The target is a pseudouridine synthase, or possibly one domain of it. The site in question is a largely helical surface of mixed charged and nonpolar side chains, and the binder is a nanobody of 116 residues.

Target sequence: MPHLRFRAVDPQTVQTLSKPLIDELKPLMDCPREDFTFEYIYSTFFHEGEVSSAYPFVEVLWFDRGQEVQDAVAKVVTSQVRGVIGEDVDVAVIFTALDAKGYYDNGEHY

Starting nanobody: QVQLVESGGGLVQPRGSLRLSCAASGFISDIVSISWYRQAPGKEREMVSTIYTSVNITNYSDSVKGRFTISRDNAKNTVYLHMNSLKPEDTAVYYCNALTMYGRPWGQGTQVTVSS

Folding the sequences together gives this model.
């Protein structure tokens, strides 16, 4: 943990981001590099009955570190995604704060 | 937009010290972090140290931990890299870089040469 899920970006973009994102997120989240997971999620988007383009949608599953750290993480993710796909792109970042008692690792919760 | 100007590079003896400065101007409120990178001849540019603007957090590469210190002076919009115990391997062009909401501007670079 942390686990980042990427929708509406191609898998090559996720691959490109997977190293520089750790470099900038590790000091903010205070966790080992080995704890980061970057997941590409294939998605088809629809609007008004048509297939639509969407904007990058990044979900961050993490143990909460407070609002100031959350804000910094959101800015890092947004900036790095734009650095690969274009500075004009809208980027959404959402956070799912995990409950330690609800997260099981090899059958044991935190 | 954000502009960055490095200064403070030069020739220094091994085990010496040097302080680099990165002065930021323009839309400074857009800055998320300021980083120092370096590039030695024939090598890839590598991260040296990072400082974040909204949290009291700094980061260092393993090769410089314990020898280099990054700091900022908010009144001067300037980030400093204080380099101690310099080694010939630290010889490189040092660049500052800003991570911003709308781009990743670089400074022009400043040469640091540690004589062998």
């Amino acid at each position: 943990m942390p686990h980042l899920r990427f929708r509406a970006v191609d898998p090559q973009t996720v691959q490109t981001l997977s190293k520089p994102l750790i470099d900038e997120l590790k000091p903010l989240m205070d966790c080992p590099r080995e704890d980061f997971t970057f997941e590409y999620i294939y998605s088809t988007f629809f609007h008004e009955g048509e297939v639509s383009s969407a904007y990058p949608f990044v979900e961050v599953l993490w143990f909460d570190r407070g609002q100031e750290v959350q804000d910094a993480v959101a800015k890092v993710v947004t900036s790095q995604v734009r650095g690969v796909i274009g500075e004009d792109v809208d980027v959404a970042v959402i956070f799912t704060a995990l409950d330690a008692k609800g997260y099981y690792d090899n059958g044991e919760h935190y | 937009q954000v502009q960055l100007v490095e200064s403070g590079g030069g020739l220094v003896q091994p085990r010496g010290s040097l302080r680099l400065s990165c002065a930021a101007s323009g839309f400074i409120s857009d800055i998320v972090s300021i980083s120092w990178y370096r590039q030695a001849p024939g090598k890839e540019r590598e991260m040296v140290s990072t400082i974040y603007t909204s949290v009291n957090i700094t980061n260092y590469s393993d090769s410089v931990k314990g020898r280099f210190t990054i700091s900022r002076d908010n009144a001067k919009n300037t980030v400093y890299l204080h380099m101690n115990s310099l080694k010939p391997e630290d010889t490189a062009v040092y660049y500052c870089n800003a991570l911003t909401m709308y781009g990743r501007p670089w400074g022009q670079g400043t040469q640091v040469t540690v004589s062998s």

Every structure and outcome here is computed, and none comes from a binding measurement. Residues are numbered sequentially along each chain, not by an antibody scheme.

At the start, the nanobody's CDR1 loop touches target Lys75. CDR2 lies against target Glu24, Pro27, Leu28, Glu68 and Val69, while CDR3 meets Glu24 and the helix running from Lys75 to Arg82. Each variant makes one change to the nanobody and is compared with the baseline, the best design so far.

## Variant 1: position 102

What happens on changing tyrosine 102 to arginine, in CDR3?

Result: The variant is a better predicted binder and becomes the baseline. Tyr102 rests against target Arg82, whereas Arg102 only grazes Glu87 in a target loop. A positive charge may suit that acidic neighbor, but so light a contact does not fully explain the gain.

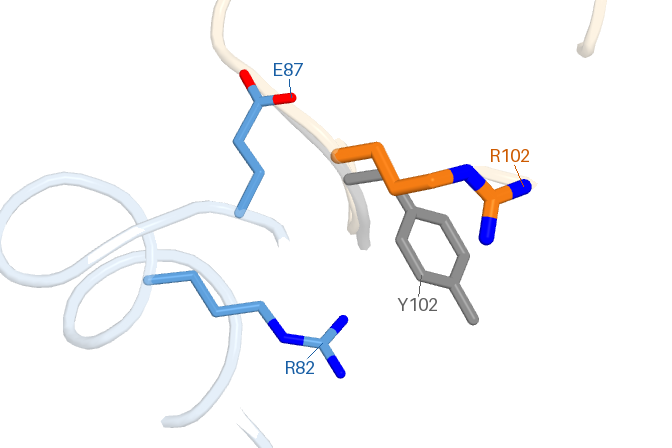
Tyrosine 102 to arginine near target Arg82 and Glu87, with the old side chain gray, the new one orange and target residues blue. The close-ups each come from a single predicted structure, whose polar contacts are dashed; the text follows the consensus of the predictions, so the two can differ.

## Variant 2: position 101

How does the design respond to changing methionine 101 to leucine, also in CDR3?

Result: Predicted affinity is about the same, so Met101 stays. Both side chains lie against target Lys75 and Thr78, and the backbone hydrogen bond to target Arg82 persists. Either nonpolar residue seems able to cover this patch.

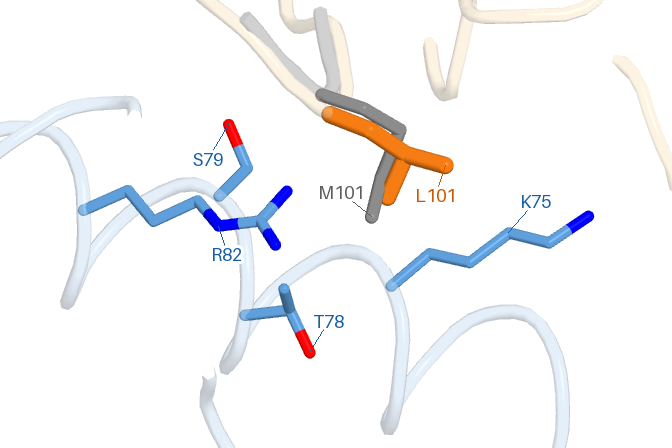
Methionine 101 to leucine, with target Lys75, Thr78, Ser79 and Arg82.

## Variant 3: position 52

In CDR2, what is the effect of changing tyrosine 52 to histidine?

Result: The variant comes out far behind in the prediction and is dropped. Tyr52 hydrogen-bonds to the backbone of target Glu24 and covers Pro27 and Leu28. Histidine keeps the bond and the Leu28 contact but loses Pro27, suggesting that its smaller, more polar ring covers this surface poorly. New contacts from nanobody Ser33 to target Glu24, and from nanobody Leu99 to target Gln80, do not compensate.

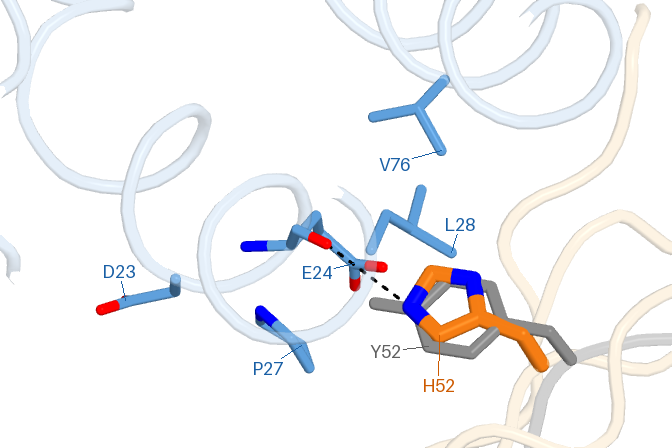
Tyrosine 52 to histidine, with target Glu24, Pro27 and Leu28.

## Variant 4: position 32

What follows from changing valine 32 to isoleucine, in CDR1?

Result: The calculation favors this change, and Ile32 joins Arg102 in the baseline. Both residues press against target Lys75, whose side chain is nonpolar for much of its length. Isoleucine keeps valine's branch next to the backbone and adds a carbon, which may fill the space more snugly.

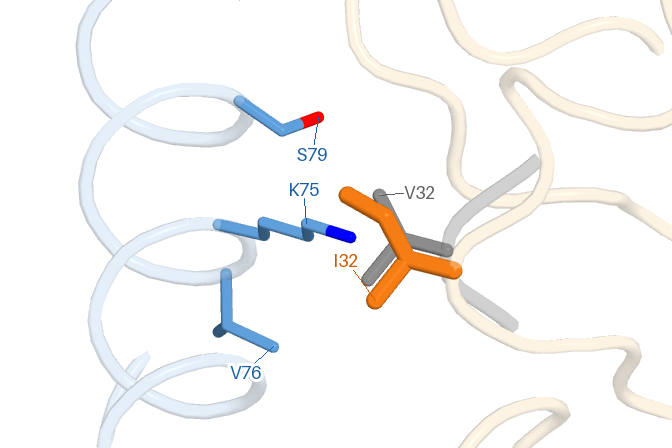
Valine 32 to isoleucine, with target Lys75, Val76 and Ser79.

## Variant 5: position 102

With Ile32 in place, what does changing arginine 102 to tyrosine do?

Result: Predicted affinity is lower, and Arg102 is kept. In this baseline the arginine forms a salt bridge with target Asp88 and a hydrogen bond to the Glu87 backbone, despite lying near the like-charged Arg82. Tyrosine merely brushes Arg82 and Glu87. Reaching the acidic residues plausibly outweighs the repulsion.

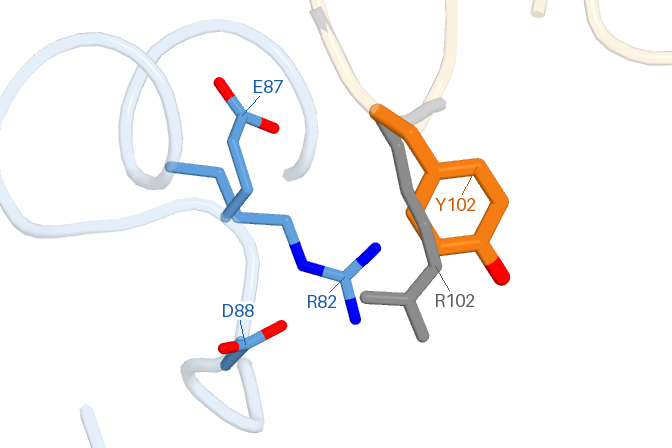
Arginine 102 to tyrosine, with target Arg82, Glu87 and Asp88.

## Variant 6: position 57

How does the design fare on changing isoleucine 57 to arginine, in CDR2?

Result: This is a much poorer predicted binder, so Ile57 remains. Isoleucine sits against target Pro27 and Leu28, while arginine only skims them and Val69. All are nonpolar, so the likely cost is lost packing, with no partner for the new charge.

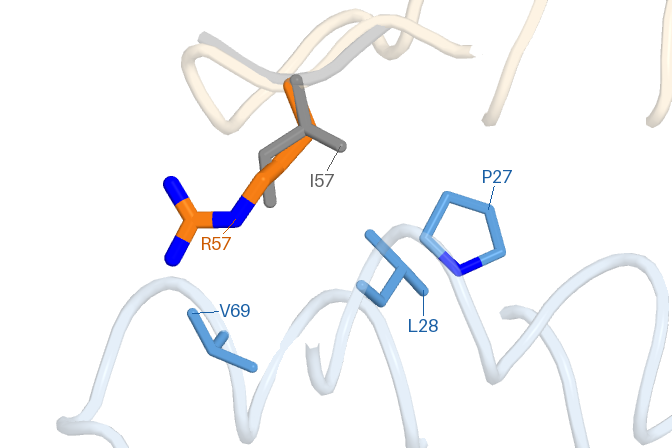
Isoleucine 57 to arginine, with target Pro27, Leu28 and Val69.

## Variant 7: position 101

Now that the baseline carries Ile32, what comes of changing methionine 101 to leucine?

Result: The two designs come out about level, and methionine is retained. Leucine again reproduces the contacts with target Lys75 and Thr78. The hydrogen bond to target Arg82 also survives, as is reasonable for one made by the nanobody's backbone.

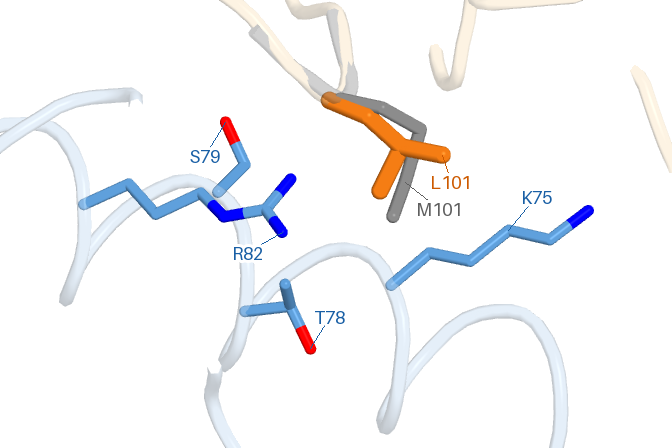
Methionine 101 to leucine beside target Lys75, Thr78, Ser79 and Arg82.

## Variant 8: position 52

Back in CDR2, what about changing tyrosine 52 to serine?

Result: The calculation strongly disfavors it, and the baseline stands. Here Tyr52 hydrogen-bonds to the backbone and side chain of target Glu24 while covering Pro27 and Leu28. The serine variant has no reliably predicted binding arrangement, so its contacts cannot be read. Serine keeps a hydroxyl but presumably lacks the reach and surface of the ring.

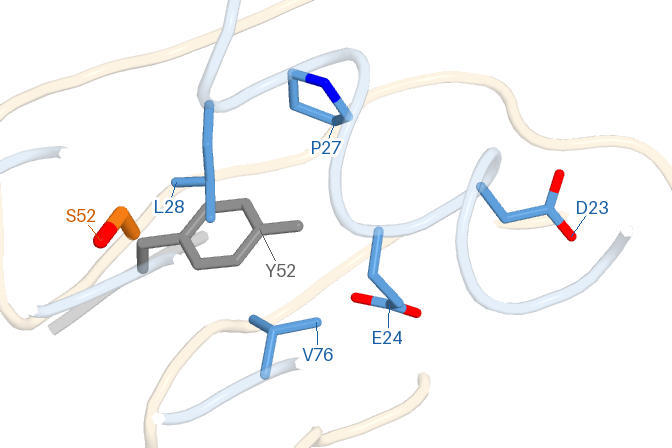
Tyrosine 52 to serine, with target Glu24, Pro27 and Leu28.

## Variant 9: position 32

What does the prediction make of changing isoleucine 32 to leucine?

Result: Predicted affinity is far lower, so Ile32 stays. Both residues touch target Lys75, and the contacts do not explain the drop. Because these side chains are isomers, shape is the likely cause: leucine branches farther from the backbone, which may fit the site or the loop less well.

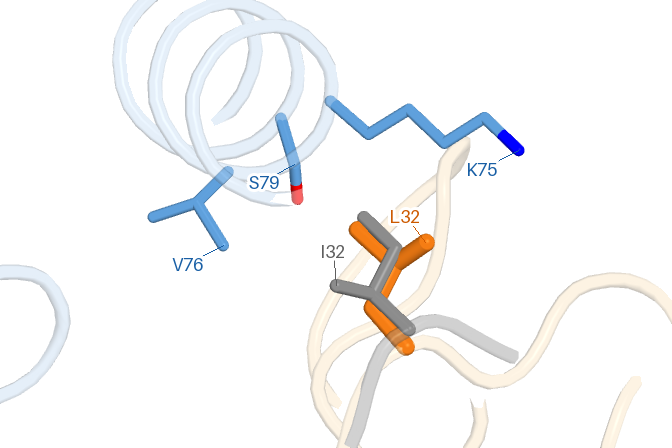
Isoleucine 32 to leucine, with target Lys75, Val76 and Ser79.

## Variant 10: position 100

In CDR3, what happens on changing threonine 100 to tyrosine?

Result: The variant is a far poorer predicted binder and is set aside. Thr100 hydrogen-bonds through its backbone to target Ser79. With tyrosine, the nanobody cannot be placed on the target with confidence. The bulky ring may disturb the loop shape that presents this backbone.

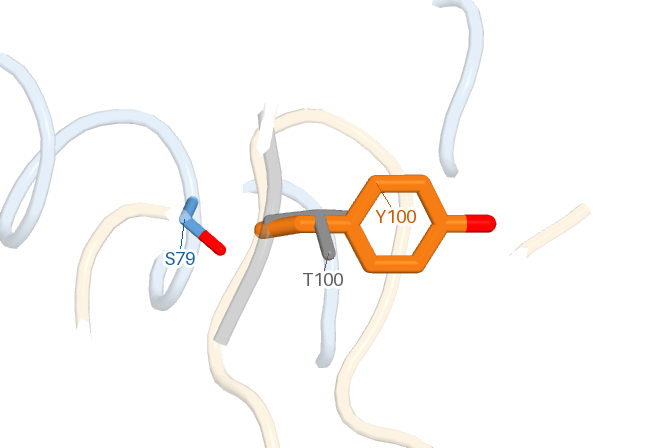
Threonine 100 to tyrosine, with target Ser79.

## Variant 11: position 53

What is the effect of changing threonine 53 to valine, in CDR2?

Result: It comes out ahead in the prediction, and Val53 enters the baseline. Neither residue makes lasting contact with the target, so the contacts offer no direct explanation. Valine has a methyl in place of threonine's hydroxyl, and might help settle the loop that carries Tyr52.

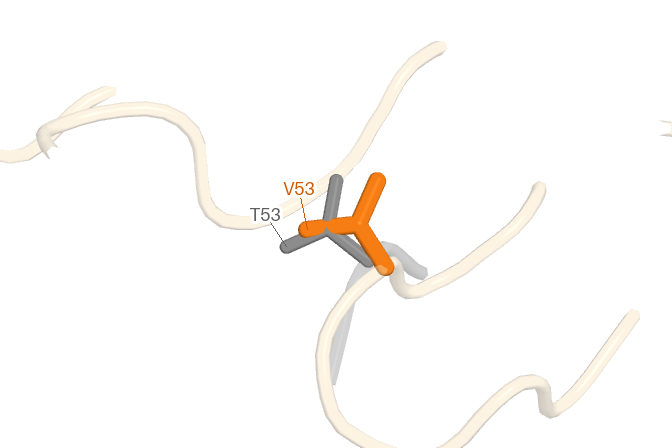
Threonine 53 to valine, with no target residue near enough to be drawn.

## Variant 12: position 32

How does the design respond to changing isoleucine 32 to arginine?

Result: Predicted affinity falls steeply, and the change is discarded. In this baseline Ile32 nestles against target Val76 as well as Lys75. The arginine variant yields no dependable model of the complex. A long, positive side chain probably fits badly beside a nonpolar valine and a positive lysine.

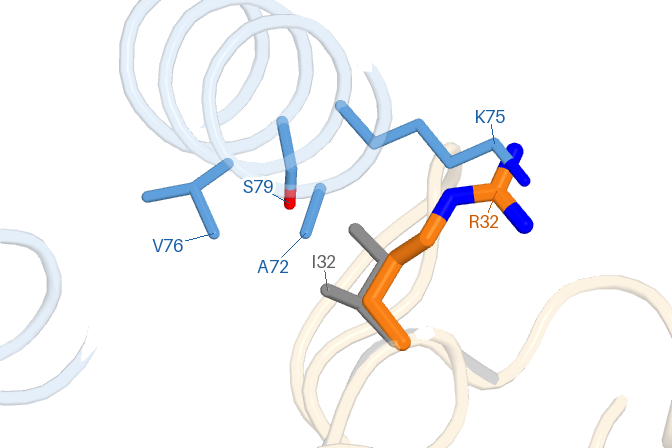
Isoleucine 32 to arginine, with the variant overlaid on the baseline's pose near target Ala72, Lys75, Val76 and Ser79.

## Variant 13: position 100

What follows from changing threonine 100 to isoleucine?

Result: This change is heavily disfavored by the calculation, so Thr100 remains. The backbone bond to target Ser79 survives, and nanobody Arg102 gains bonds to target Glu87 and Asp88, but nanobody Ile32 loses target Val76. The contacts scarcely account for so large a loss. Isoleucine and tyrosine are both bigger than threonine, hinting that the loop needs a small or compact polar residue here.

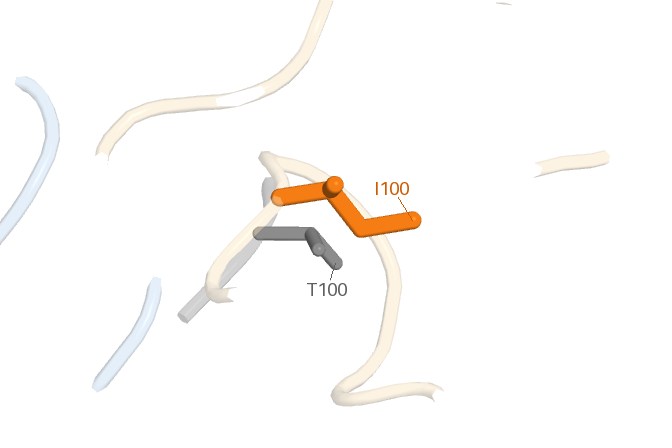
Threonine 100 to isoleucine, with no target residue close enough to be shown.

## Variant 14: position 101

With Val53 in the baseline, what does changing methionine 101 to leucine do?

Result: Predicted affinity is essentially unchanged, and Met101 is kept. The contacts with target Lys75, Thr78 and Arg82 hold. Nanobody Arg102 also picks up a hydrogen bond to the target's Glu87 backbone and a salt bridge with Asp88, so extra contacts alone need not improve a design.

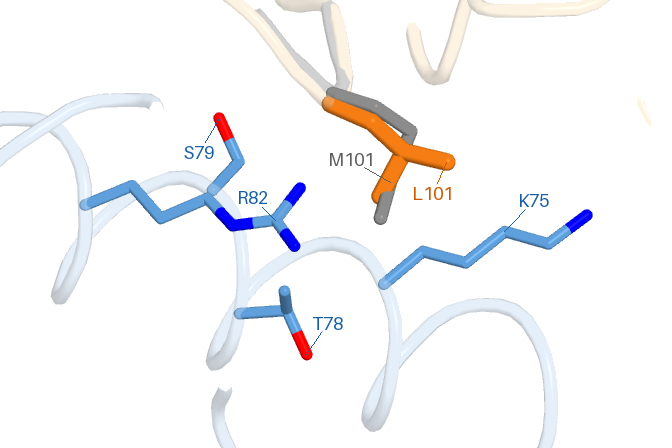
Methionine 101 to leucine among target Lys75, Thr78, Ser79 and Arg82.

## Variant 15: position 32

In CDR1, what comes of changing isoleucine 32 to threonine?

Result: The variant is a poorer predicted binder, and the baseline holds. Threonine keeps target Lys75 but trades Val76 for Ala72. Nanobody Tyr52 loses target Pro27 and its bond to the Glu24 side chain, and the bond to target Ser79 now comes from nanobody Arg104 instead of Thr100. Threonine branches like isoleucine, but being smaller and polar, it may let the interface shift.

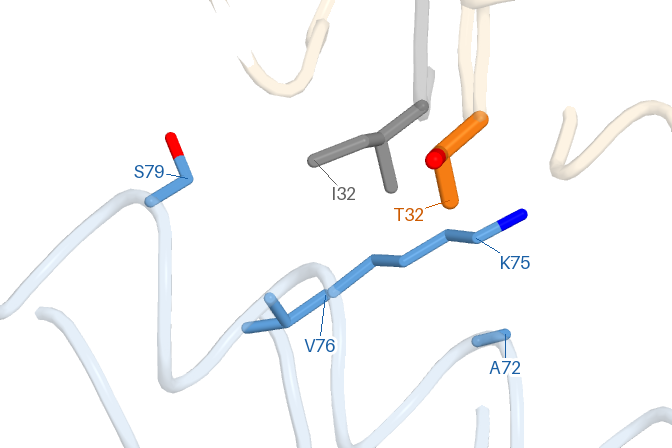
Isoleucine 32 to threonine, with target Ala72, Lys75, Val76 and Ser79.

## Variant 16: position 52

How does the design fare on changing tyrosine 52 to asparagine?

Result: It lands well behind in the prediction, so Tyr52 stays. Asparagine touches only target Leu28, giving up Pro27 and all of tyrosine's contacts with Glu24. Nanobody Ser33 gains a hydrogen bond to target Glu24, while nanobody Ile32 loses target Val76. As with histidine and serine, a smaller polar residue seems unable to replace the ring and its hydroxyl.

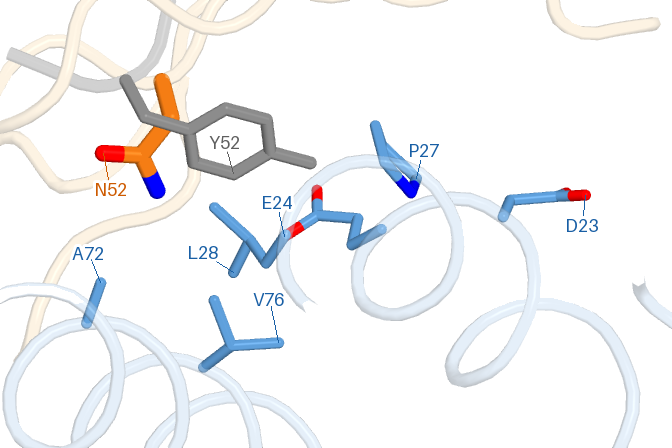
Tyrosine 52 to asparagine, with target Glu24, Pro27, Leu28 and Val76.

## Variant 17: position 104

In CDR3, what happens on changing arginine 104 to lysine?

Result: The calculation favors neither design, and Arg104 is retained. Arginine forms a salt bridge with target Glu24, whereas lysine has no persistent target contact. The bridge may contribute little, or lysine's charge may still help from a distance.

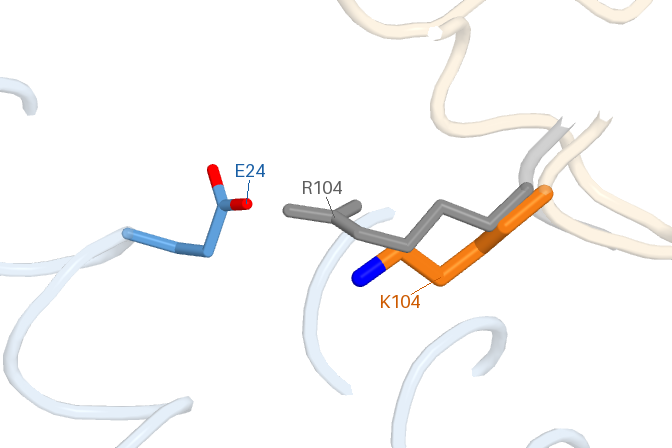
Arginine 104 to lysine, with target Glu24.

## The resulting design

The best design carries three changes: valine 32 to isoleucine, threonine 53 to valine and tyrosine 102 to arginine. It is a much better predicted binder than the starting nanobody, though its modelled interface is only moderately certain.

Final nanobody: QVQLVESGGGLVQPRGSLRLSCAASGFISDIISISWYRQAPGKEREMVSTIYVSVNITNYSDSVKGRFTISRDNAKNTVYLHMNSLKPEDTAVYYCNALTMRGRPWGQGTQVTVSS

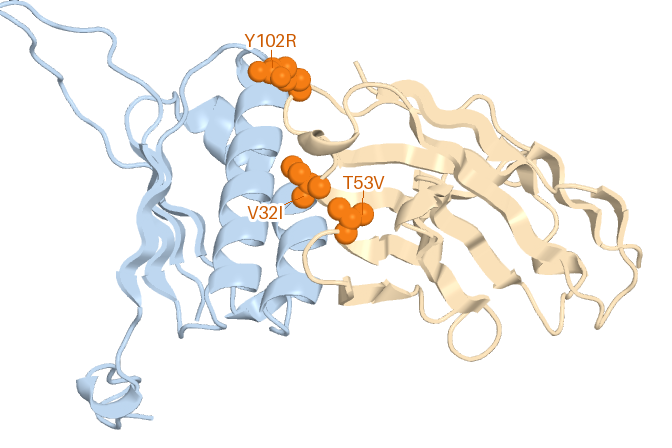
The whole final complex, with the target pale blue, the nanobody pale orange and the side chains that differ from the start as orange spheres.

## What this target wants

The predictions favor close nonpolar cover of the target's helices, supported by hydrogen bonds. Nanobody position 52 does best as tyrosine, spanning target Glu24, Pro27 and Leu28. Position 32 prefers isoleucine against target Lys75 and Val76, and position 57 prefers isoleucine to arginine beside target Leu28. Nanobody Val55, Asn59 and Leu99 also touch the target, but their preferences are untested.

In CDR3, the backbone at positions 100 and 101 bonds to target Ser79 and Arg82. The calculation favors threonine at 100, and accepts methionine or leucine at 101 and arginine or lysine at 104. It also prefers arginine at 102 and valine at 53, although neither holds a steady target contact in the final model.

The changes to avoid, according to the predictions, are smaller polar residues at 52, arginine at 32 or 57, leucine or threonine at 32, and bulkier residues at 100.